# Mutations in an antibody Fv designed against a bacterial antibiotic biosynthesis monooxygenase

Target monooxygenase: MIARHWRGWTTPENADAYESLLLTHILPGIEKIEGHCGGYLLRKDEPSEVEFIVLNLFDSLDAVKRFAGPDYSVALFEPEALALLSRVETAASHYEVRRAGSSDPDGK

Starting Fv: VH: QITLKESGPTLVKPTQTLTLTCTFSGFPFVNSPAVISWIRQPPGKALEWLALIGSFGGISNNPSLKSRLTVTKDTSKNQVVLTMTNMDPVDTATYYCARYGGPIEDVYWGQGTLVTVSS VL: DIQMTQSPSSLSTSVGDRVTITCRASQGIDNLLAWYQQKPGKAPKLLIYEASKLASGVASRFSGSGSGTDFTFTISSLQPEDVATYFCQQLGQKEWTFGQGTKLEIK

Computed backbone of the complex, before any changes:
């Protein structure tokens, strides 16, 4: 299982619009890729910028390539995402997943 | 068929506020990625990006003009509106709106409207 | 903000010649570069997107290459109808800045 990690930033004013674009359009599109296994959208608000981390899990590197093409380390952006982002990582990082754990809540 | 058309005054006096409307058709501007961008071109000079608004509500303005620019949308009327305050003769240009779709290859421009700023 | 430096500013050459125009970005923009053709009194027309991909309905004599900061636009064999001004545009940051343009003429 391969984790694809990417990071981008918005201004505070554009953060909610960018999150909505991710949740309603971008992430659903990625989730349809054969071999997509799950993912996380992380958000960190700071006074001058808001950081987003997109972490997607794929069952193989071939699944990553079905999403990102043969040059799979290059980040892919749609025009509205580019317009909302104030700075970006130009490459996505890829990791072999050694353990995927979860914690069950006790009594809640 | 995607179309965009700029409308508004063609002559503005110095210090007045310019309001331009981009009326569009042929694409959704709600819950579907798209950007409408305002761009100007002074006669015989380079294109200058002014502002944009996304279907998801994000706004960006050219930092050198940010205090003078406001961009808004009315999705029920298929309109995007640019307001530019304190007009000066150096702002004389053809003003365009352009639509950038989900894929970058989907770029469509309006025909443009010439705005002259003079006494 | 990202500045786009386009060269040459003007170019005069003969029908059938190969034309090369360059754009340099002040910061890396990956492949997020478009090339436009603009004829007098008209809006720009998209020719190339993502640095190297040909837009629909555009003649195959037009091509683009490059990534990062250095980009090249090529007309393999200049035709009379290619007399125009050519612009690059970066989409790597939100300002979406344009190059200064290259005026192409037939001598």
């Amino acid at each position: 299982m391969i984790a694809r990690h990417w990071r981008g930033w918005t201004t505070p004013e554009n953060a909610d619009a960018y999150e909505s674009l991710l949740l309603t359009h971008i992430l659903p599109g990625i989730e349809k890729i054969e071999g997509h296994c799950g993912g996380y959208l992380l958000r960190k608000d700071e006074p001058s910028e808001v950081e987003f981390i997109v972490l997607n899990l794929f069952d193989s590197l071939d699944a990553v390539k079905r999403f990102a093409g043969p040059d799979y380390s290059v980040a892919l952006f749609e025009p509205e995402a580019l317009a909302l982002l104030s700075r970006v990582e130009t490459a996505a990082s890829h990791y072999e997943v050694r353990r995927a754990g979860s914690s069950d809540p006790d009594g809640k | 068929q995607i179309t965009l058309k700029e409308s508004g005054p063609t002559l503005v006096k110095p210090t007045q506020t310019l309001t331009l409307t981009c009326t569009f058709s042929g694409f959704p501007f709600v819950n579907s990625p798209a950007v409408i961008s305002w761009i100007r071109q002074p006669p015989g000079k380079a294109l200058e990006w002014l502002a944009l608004i996304g279907s998801f509500g994000g706004i960006s303005n050219n930092p050198s003009l940010k205090s003078r620019l406001t961009v808004t949308k009315d999705t029920s009327k298929n309109q995007v509106v640019l307001t530019m305050t304190n007009m000066d003769p150096v702002d004389t240009a053809t003003y365009y709106c352009a639509r950038y779709g989900g894929p970058i290859e989907d770029v469509y421009w309006g025909q443009g409207t010439l705005v002259t700023v003079s006494s | 903000d990202i500045q786009m430096t386009q060269s040459p500013s003007s170019l005069s050459t003969s029908v059938g010649d190969r034309v090369t125009i360059t754009c340099r970005a002040s910061q890396g923009i990956d492949n997020l570069l478009a090339w436009y053709q603009q004829k007098p009194g008209k809006a720009p027309k998209l020719l190339i997107y993502e640095a190297s991909k040909l837009a629909s309905g555009v003649a195959s004599r037009f091509s683009g290459s490059g990534s990062g900061t250095d980009f090249t636009f090529t007309i393999s064999s200049l035709q009379p109808e290619d007399v125009a001004t050519y612009f690059c545009q970066q989409l790597g940051q939100k300002e979406w800045t344009f190059g200064q343009g290259t005026k192409l003429e037939i001598k």

Heavy- and light-chain residues carry the prefixes H: and L:, and target residues have none. Numbering is sequential along each chain.

The site centred on the helical stretch from Pro79 to Leu84, its flanking residues and a neighbouring helix bearing Ser20, Leu21 and His25. In the starting design, CDR-H1 and CDR-H2 met that helix and hydrogen-bonded to Glu80, while CDR-H3 and the light chain covered Pro79, Leu82 and Ala83. All structures and outcomes were computed, with binding judged by predicted interface quality and never measured.

## H:Ala34 to Asp and H:Ile59 to Val

The backbones of H:Ala34 and H:Ile59 hydrogen-bonded to Glu80 and Asn14, respectively. With Asp and Val in their places, predicted affinity was essentially unchanged, and the starting design remained the parent sequence. H:Val59 kept its bond, whereas H:Asp34 only grazed Glu80. New contacts, including a main-chain bond between H:Pro33 and Glu80, may have compensated.

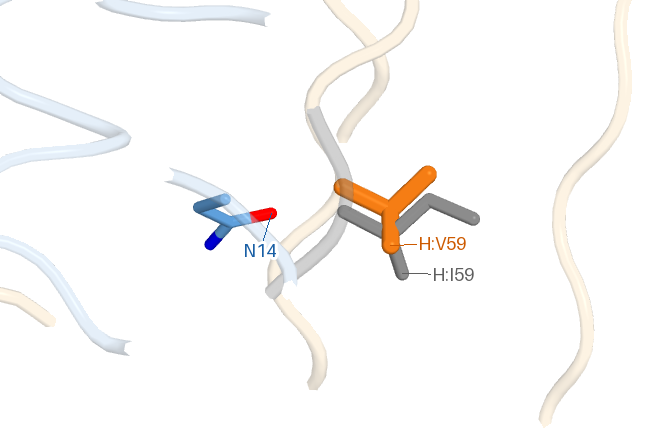
H:Ile59 to Val beside Asn14, with the old side chain gray, the new one orange and the target blue. Dashes in these pictures mark polar contacts in a single prediction; some don't hold up in repeat predictions, and the text doesn't count them.

## H:Ser55 to Asp and H:Phe56 to Met

Both original residues hydrogen-bonded to Glu80, and H:Phe56 also lay against Ser20, Leu21 and Glu80. The Asp and Met variant was a poorer predicted binder and could not be placed reliably. Charge repulsion from Glu80 or loss of the aromatic ring could have been responsible.

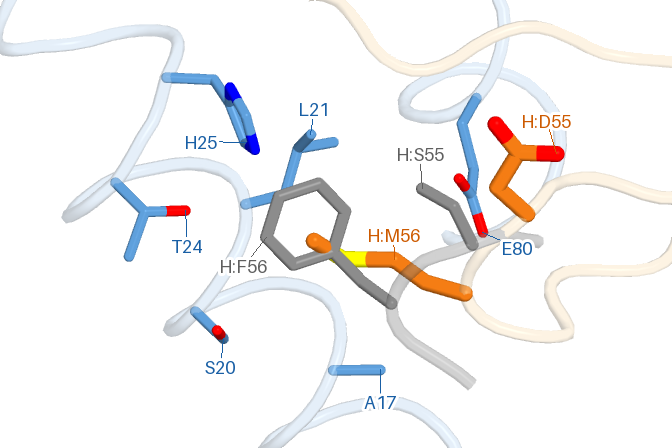
H:Ser55 to Asp and H:Phe56 to Met near Ser20, Leu21 and Glu80.

## H:Gly58 to Phe and H:Gly102 to Lys

H:Gly58 lightly touched Asn14, Ala17 and Leu84, and H:Gly102 brushed Glu78 and Pro79. Introducing Phe and Lys made predicted affinity much lower. No dependable pose emerged, so crowding by either large side chain was only a conjecture.

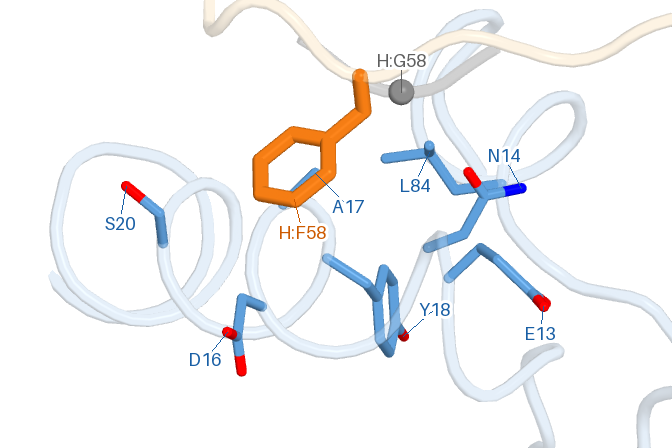
H:Gly58 to Phe, overlaid on the parent pose, near Asn14, Ala17 and Leu84.

## H:Val35 to Ala

H:Val35, in CDR-H1, rested against Glu80. Shortening it to Ala gave a much poorer predicted binder, with no well-defined placement. This single mutation suggested that the branched side chain supported Glu80 or the loop around it.

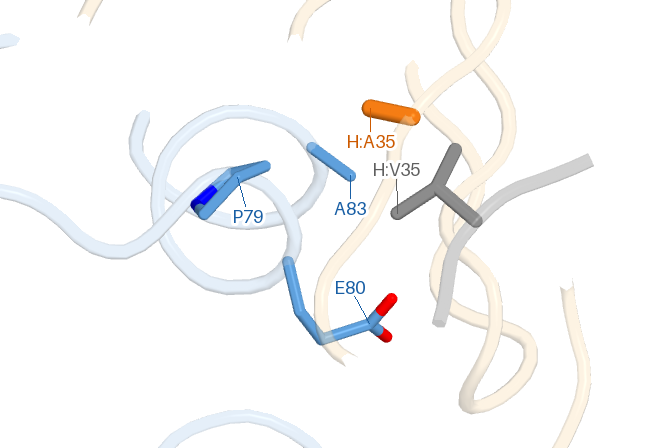
H:Val35 to Ala beside Pro79, Glu80 and Ala83.

## H:Pro33 to Tyr and H:Gly54 to Asn

H:Pro33 contacted Leu21 and His25, while H:Gly54 scarcely reached Glu80. Predicted affinity was much lower with Tyr and Asn. The binding geometry was uncertain, although either larger residue might have crowded the loops around Glu80.

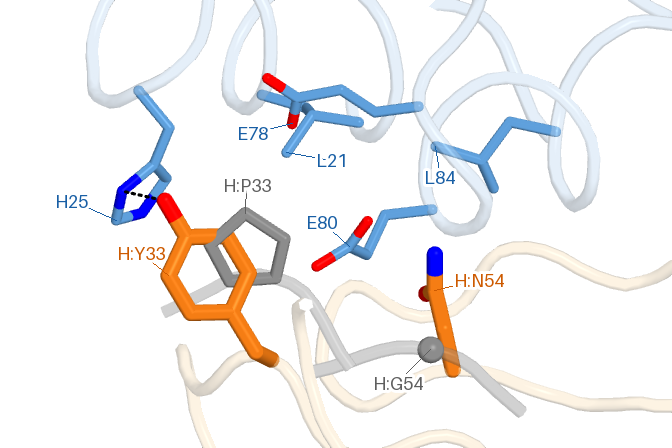
H:Pro33 to Tyr and H:Gly54 to Asn near Leu21, His25 and Glu80.

## H:Tyr100 to Trp

H:Tyr100, in CDR-H3, lay against Pro79. The Trp variant was a comparable predicted binder and was not retained. The larger ring met the same proline, suggesting that either aromatic face served this contact.

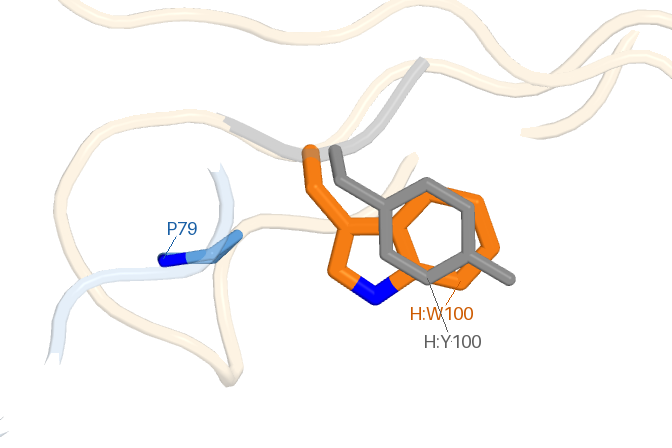
H:Tyr100 to Trp beside Pro79.

## H:Pro103 to Phe and H:Ile104 to Phe

Further along CDR-H3, H:Pro103 had no consistent target contact and H:Ile104 only skimmed Pro79. With Phe at both positions, predicted affinity was higher, and this variant became the parent sequence.

H:Phe103 covered Leu76, Phe77 and Glu78, and H:Phe104 met Glu78, Pro79 and Leu82, although L:Trp96 lost its contact with Pro79. The rings probably buried a largely hydrophobic surface that the smaller residues had left exposed. Their individual contributions were not separated.

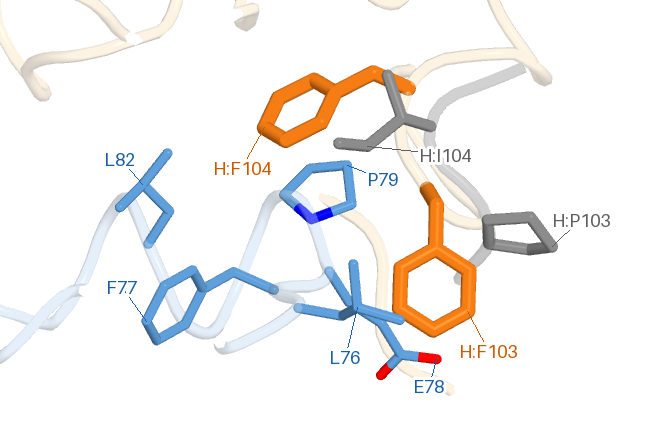
H:Pro103 to Phe and H:Ile104 to Phe with Leu76, Phe77, Glu78, Pro79 and Leu82.

## H:Gly54 to His

H:Gly54, in CDR-H2, made only marginal contact with Glu80. His at this position produced a poorer predicted binder. Its ring met Glu80 and Leu84, and contacts appeared elsewhere, but H:Ser55 and H:Phe56 lost their backbone bonds to Glu80, and H:Val35 parted from Pro79. Accommodating the ring apparently disturbed interactions worth more than those gained.

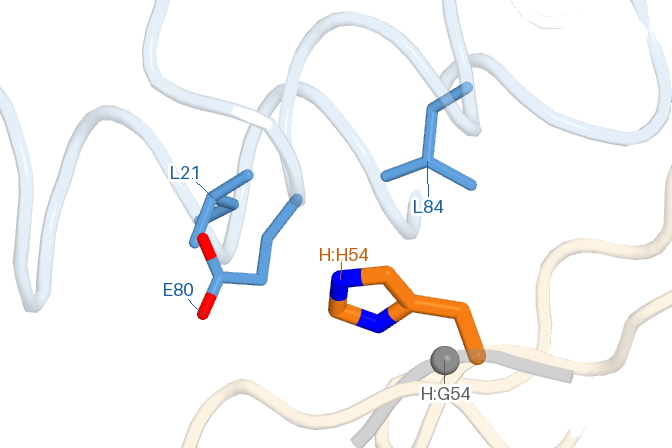
H:Gly54 to His with Leu21, Glu80 and Leu84.

## H:Gly54 to Asn and H:Phe56 to Ile

H:Gly54 grazed Glu80, while H:Phe56 bonded to it through the backbone and leaned on Ser20 and Leu21. The Asn and Ile variant was a far poorer predicted binder. Without a trustworthy pose, crowding at H:54 could not be distinguished from loss of the ring at H:56.

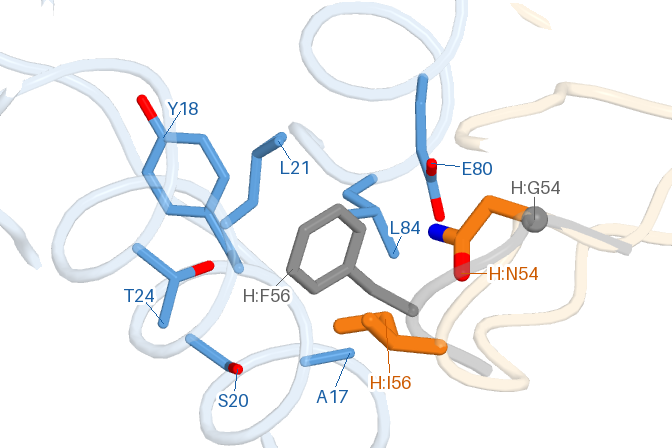
H:Gly54 to Asn and H:Phe56 to Ile, overlaid on the parent pose, near Ser20, Leu21 and Glu80.

## H:Pro33 to Asn and H:Val35 to Leu

H:Pro33 sat against Leu21 and His25, and H:Val35 against Pro79 and Glu80. Mutation to Asn and Leu left predicted affinity far lower and the pose unresolved. Together with the Ala variant, this hinted at a narrow size preference at H:35, although H:Asn33 could also have been responsible.

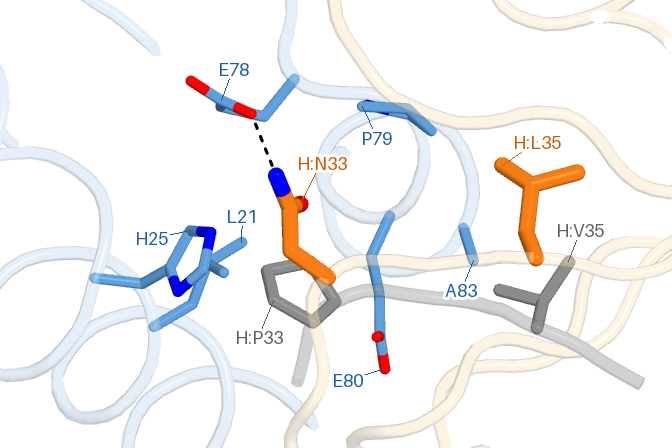
H:Pro33 to Asn and H:Val35 to Leu near Leu21, His25, Pro79 and Glu80.

## H:Pro33 to Gly

Here H:Pro33, whose ring touched Leu21 and His25, was changed alone to Gly. Predicted affinity was much higher, and the mutation was carried forward.

The backbone of H:Gly33 hydrogen-bonded to that of Glu80, and H:Asn31 gained a backbone bond to His25. Glycine has an amide hydrogen and conformational freedom that proline lacks, and probably let CDR-H1 settle against the target. The Glu80 bond alone seemed insufficient, since H:Pro33 had formed one in the first variant without net benefit.

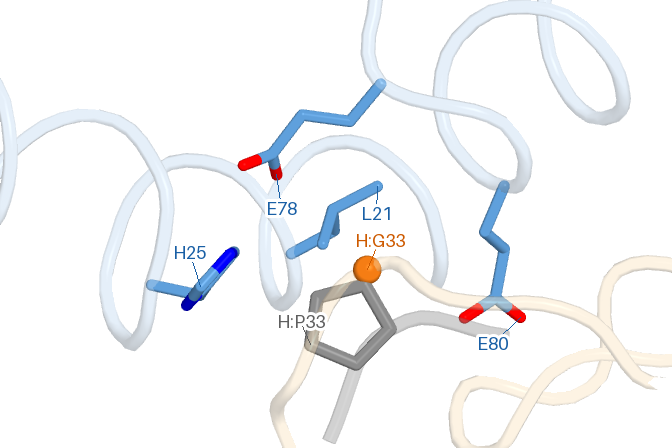
H:Pro33 to Gly with Leu21, His25, Glu78 and Glu80.

## H:Gly58 to His and H:Phe103 to Glu

In the new parent sequence, H:Gly58 made a backbone bond to Glu80, and H:Phe103 covered Leu76, Phe77 and Glu78. Substituting His and Glu yielded a much poorer predicted binder. H:His58 kept the bond and added packing against Glu80, Ala83 and Leu84, but H:Glu103 found no stable partner and H:Phe56 left Ser20. A carboxylate probably suited neither the hydrophobic patch nor nearby Glu78, though bulk at H:58 may have contributed.

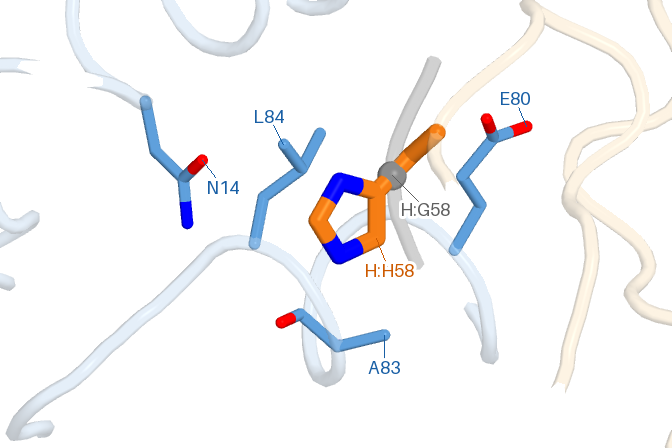
H:Gly58 to His with Asn14, Glu80, Ala83 and Leu84.

## L:Asp30 to Thr and L:Gln93 to Leu

L:Asp30, in CDR-L1, contacted Thr90, whereas L:Gln93, in CDR-L3, had no lasting partner on the target. The Thr and Leu variant was a better predicted binder and became the parent sequence.

L:Leu93 nestled against Leu82, Leu85 and Val88, and L:Leu32 regained contact with Leu82, while L:Thr30 only brushed Thr90. Burial of this aliphatic patch was the likeliest explanation, although neither mutation was tested alone.

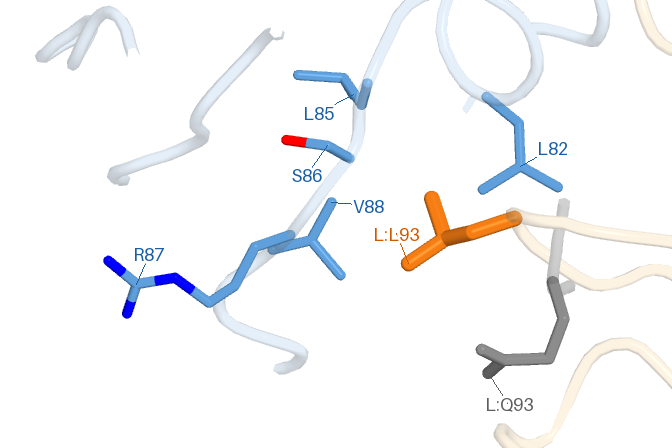
L:Gln93 to Leu near Leu82, Leu85 and Val88.

## H:Gly33 to Ile

H:Gly33 shared a main-chain hydrogen bond with Glu80. With Ile in its place, predicted affinity was much lower. The bond persisted and the side chain added contacts with Leu21, His25 and Glu78, so the contacts did not explain the result. A β-branched residue may have strained the loop.

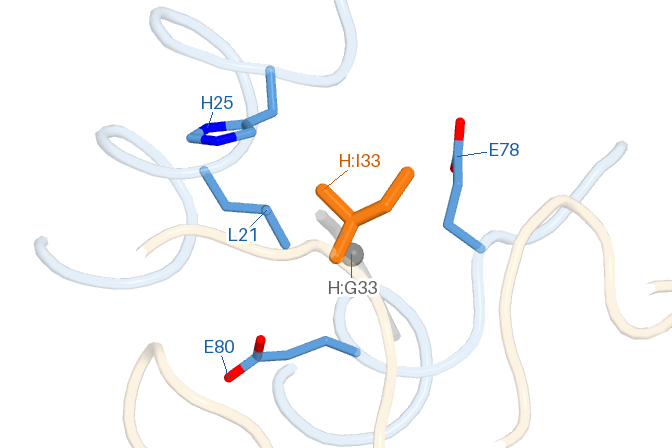
H:Gly33 to Ile with Leu21, His25, Glu78 and Glu80.

## H:Gly33 to Arg and H:Gly102 to Trp

H:Gly33 bonded to the Glu80 backbone, and H:Gly102 skirted Phe77, Glu78 and Pro79. Arg and Trp together made a poorer predicted binder. H:Arg33 exchanged the main-chain bond for contact with His25 and a salt bridge to Glu78. H:Trp102 also met Glu78, but H:Phe103 lost its hold on Leu76, Phe77 and Glu78. These losses plausibly outweighed the gains.

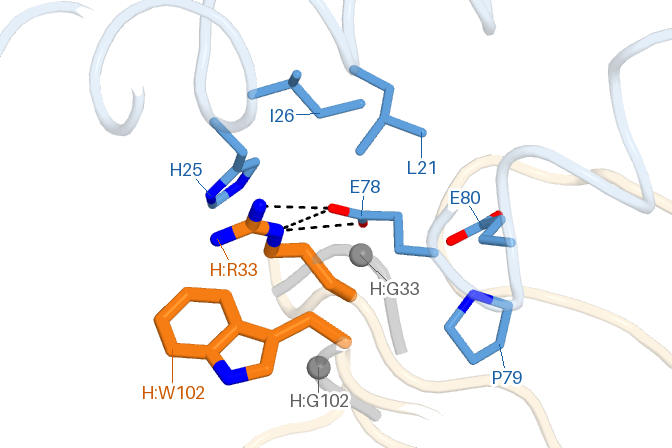
H:Gly33 to Arg and H:Gly102 to Trp near His25, Glu78, Pro79 and Glu80.

## H:Gly33 to Lys

Lys was substituted alone for H:Gly33, the main-chain partner of Glu80. Predicted affinity was lower. H:Lys33 preserved that bond, touched Leu21 and His25 and formed a salt bridge with Glu78, leaving no evident cause among the contacts. The loop may simply have fitted best without a side chain here.

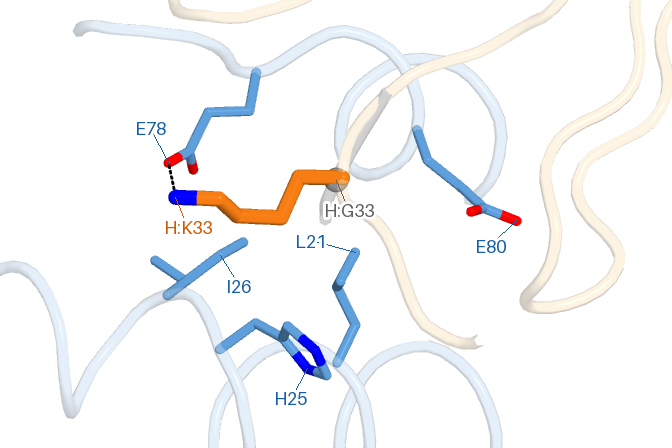
H:Gly33 to Lys near Leu21, His25, Glu78 and Glu80.

## H:Gly54 to His and H:Gly102 to Arg

Both glycines made only glancing contacts, H:Gly54 with Glu80 and H:Gly102 with Phe77, Glu78 and Pro79. The His and Arg variant had much lower predicted affinity.

The pose shifted. H:His54 bonded to the Glu80 backbone and touched Leu84, while H:Arg102 met His25 and engaged Glu80 through a salt bridge and a main-chain bond. Meanwhile, H:Gly33 lost its bond and H:Val35 left Pro79 and Glu80, suggesting that the new arrangement came at the expense of CDR-H1.

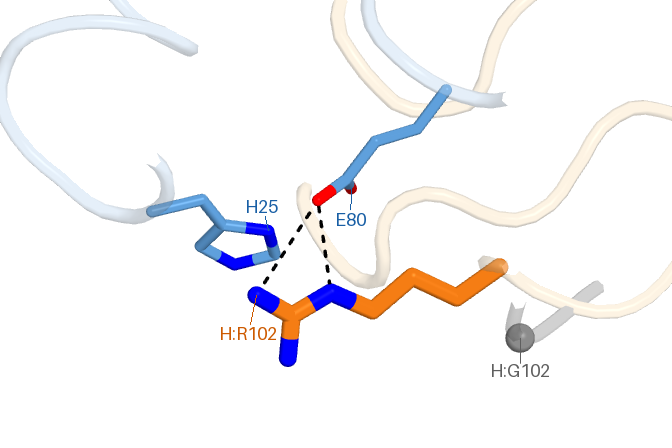
H:Gly102 to Arg beside His25 and Glu80, with the parent overlaid on the variant's pose.

## H:Gly33 to Thr and H:Phe103 to Ile

H:Gly33 paired with the Glu80 backbone, and H:Phe103 lay across Leu76, Phe77 and Glu78. Changing them to Thr and Ile gave a poorer predicted binder. H:Thr33 retained the bond and reached Leu21, His25 and Glu78, but H:Ile103 merely grazed Leu76 and Phe77, and L:Leu32 parted from Leu82. Reduced hydrophobic coverage, a more constrained CDR-H1 or both could have accounted for this.

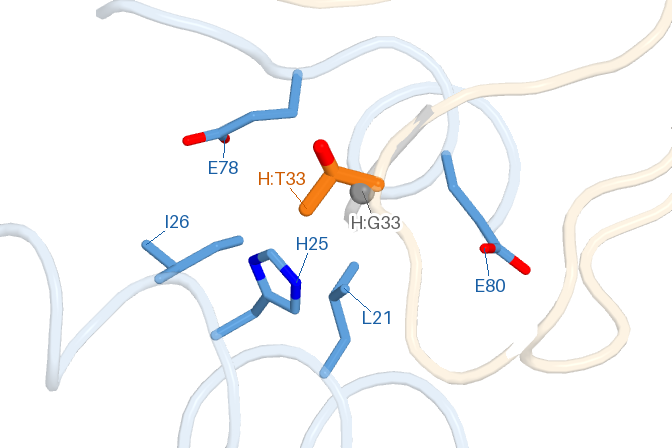
H:Gly33 to Thr near Leu21, His25, Glu78 and Glu80.

## Final design and preferences of the site

The best design combined H:Pro33 to Gly, H:Pro103 to Phe, H:Ile104 to Phe, L:Asp30 to Thr and L:Gln93 to Leu. It was a much better predicted binder than the starting Fv, with a confidently modelled interface.

Final Fv: VH: QITLKESGPTLVKPTQTLTLTCTFSGFPFVNSGAVISWIRQPPGKALEWLALIGSFGGISNNPSLKSRLTVTKDTSKNQVVLTMTNMDPVDTATYYCARYGGFFEDVYWGQGTLVTVSS VL: DIQMTQSPSSLSTSVGDRVTITCRASQGITNLLAWYQQKPGKAPKLLIYEASKLASGVASRFSGSGSGTDFTFTISSLQPEDVATYFCQQLGLKEWTFGQGTKLEIK

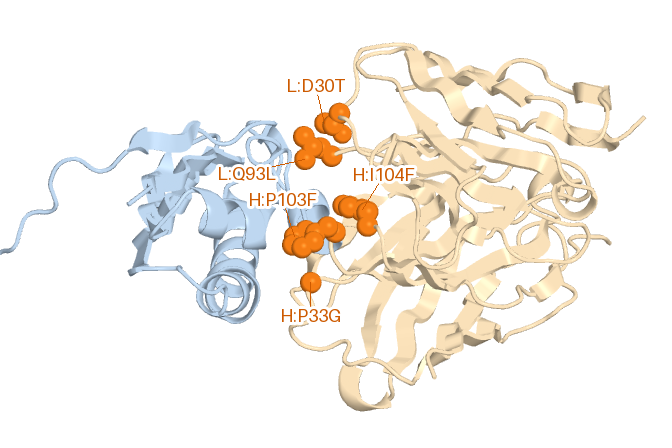
The final complex, with the target pale blue, the Fv pale orange and side chains differing from the start as orange spheres.

At the centre of the site, the predictions favoured holding Glu80 with backbone hydrogen bonds from H:Gly33 and from H:Ser55 through H:Gly58. Glycine was preferred at H:33 and H:54, and valine did best among the residues tried at H:35. Support for keeping H:Ser55, H:Gly58, H:Gly102 and the H:Phe56 ring against Ser20 and Leu21 came only from paired mutations.

Around this centre, the predictions favoured hydrophobic coverage. Tyr or Trp at H:100 served Pro79. Paired mutations supported Phe at H:103 and H:104 along the surface from Leu76 to Leu82, and Leu at L:93 against Leu82, Leu85 and Val88. Variants that gave up the ring at H:56 or H:103, or added bulk at the glycines around Glu80, had lower predicted affinity, even when they gained packing or a salt bridge.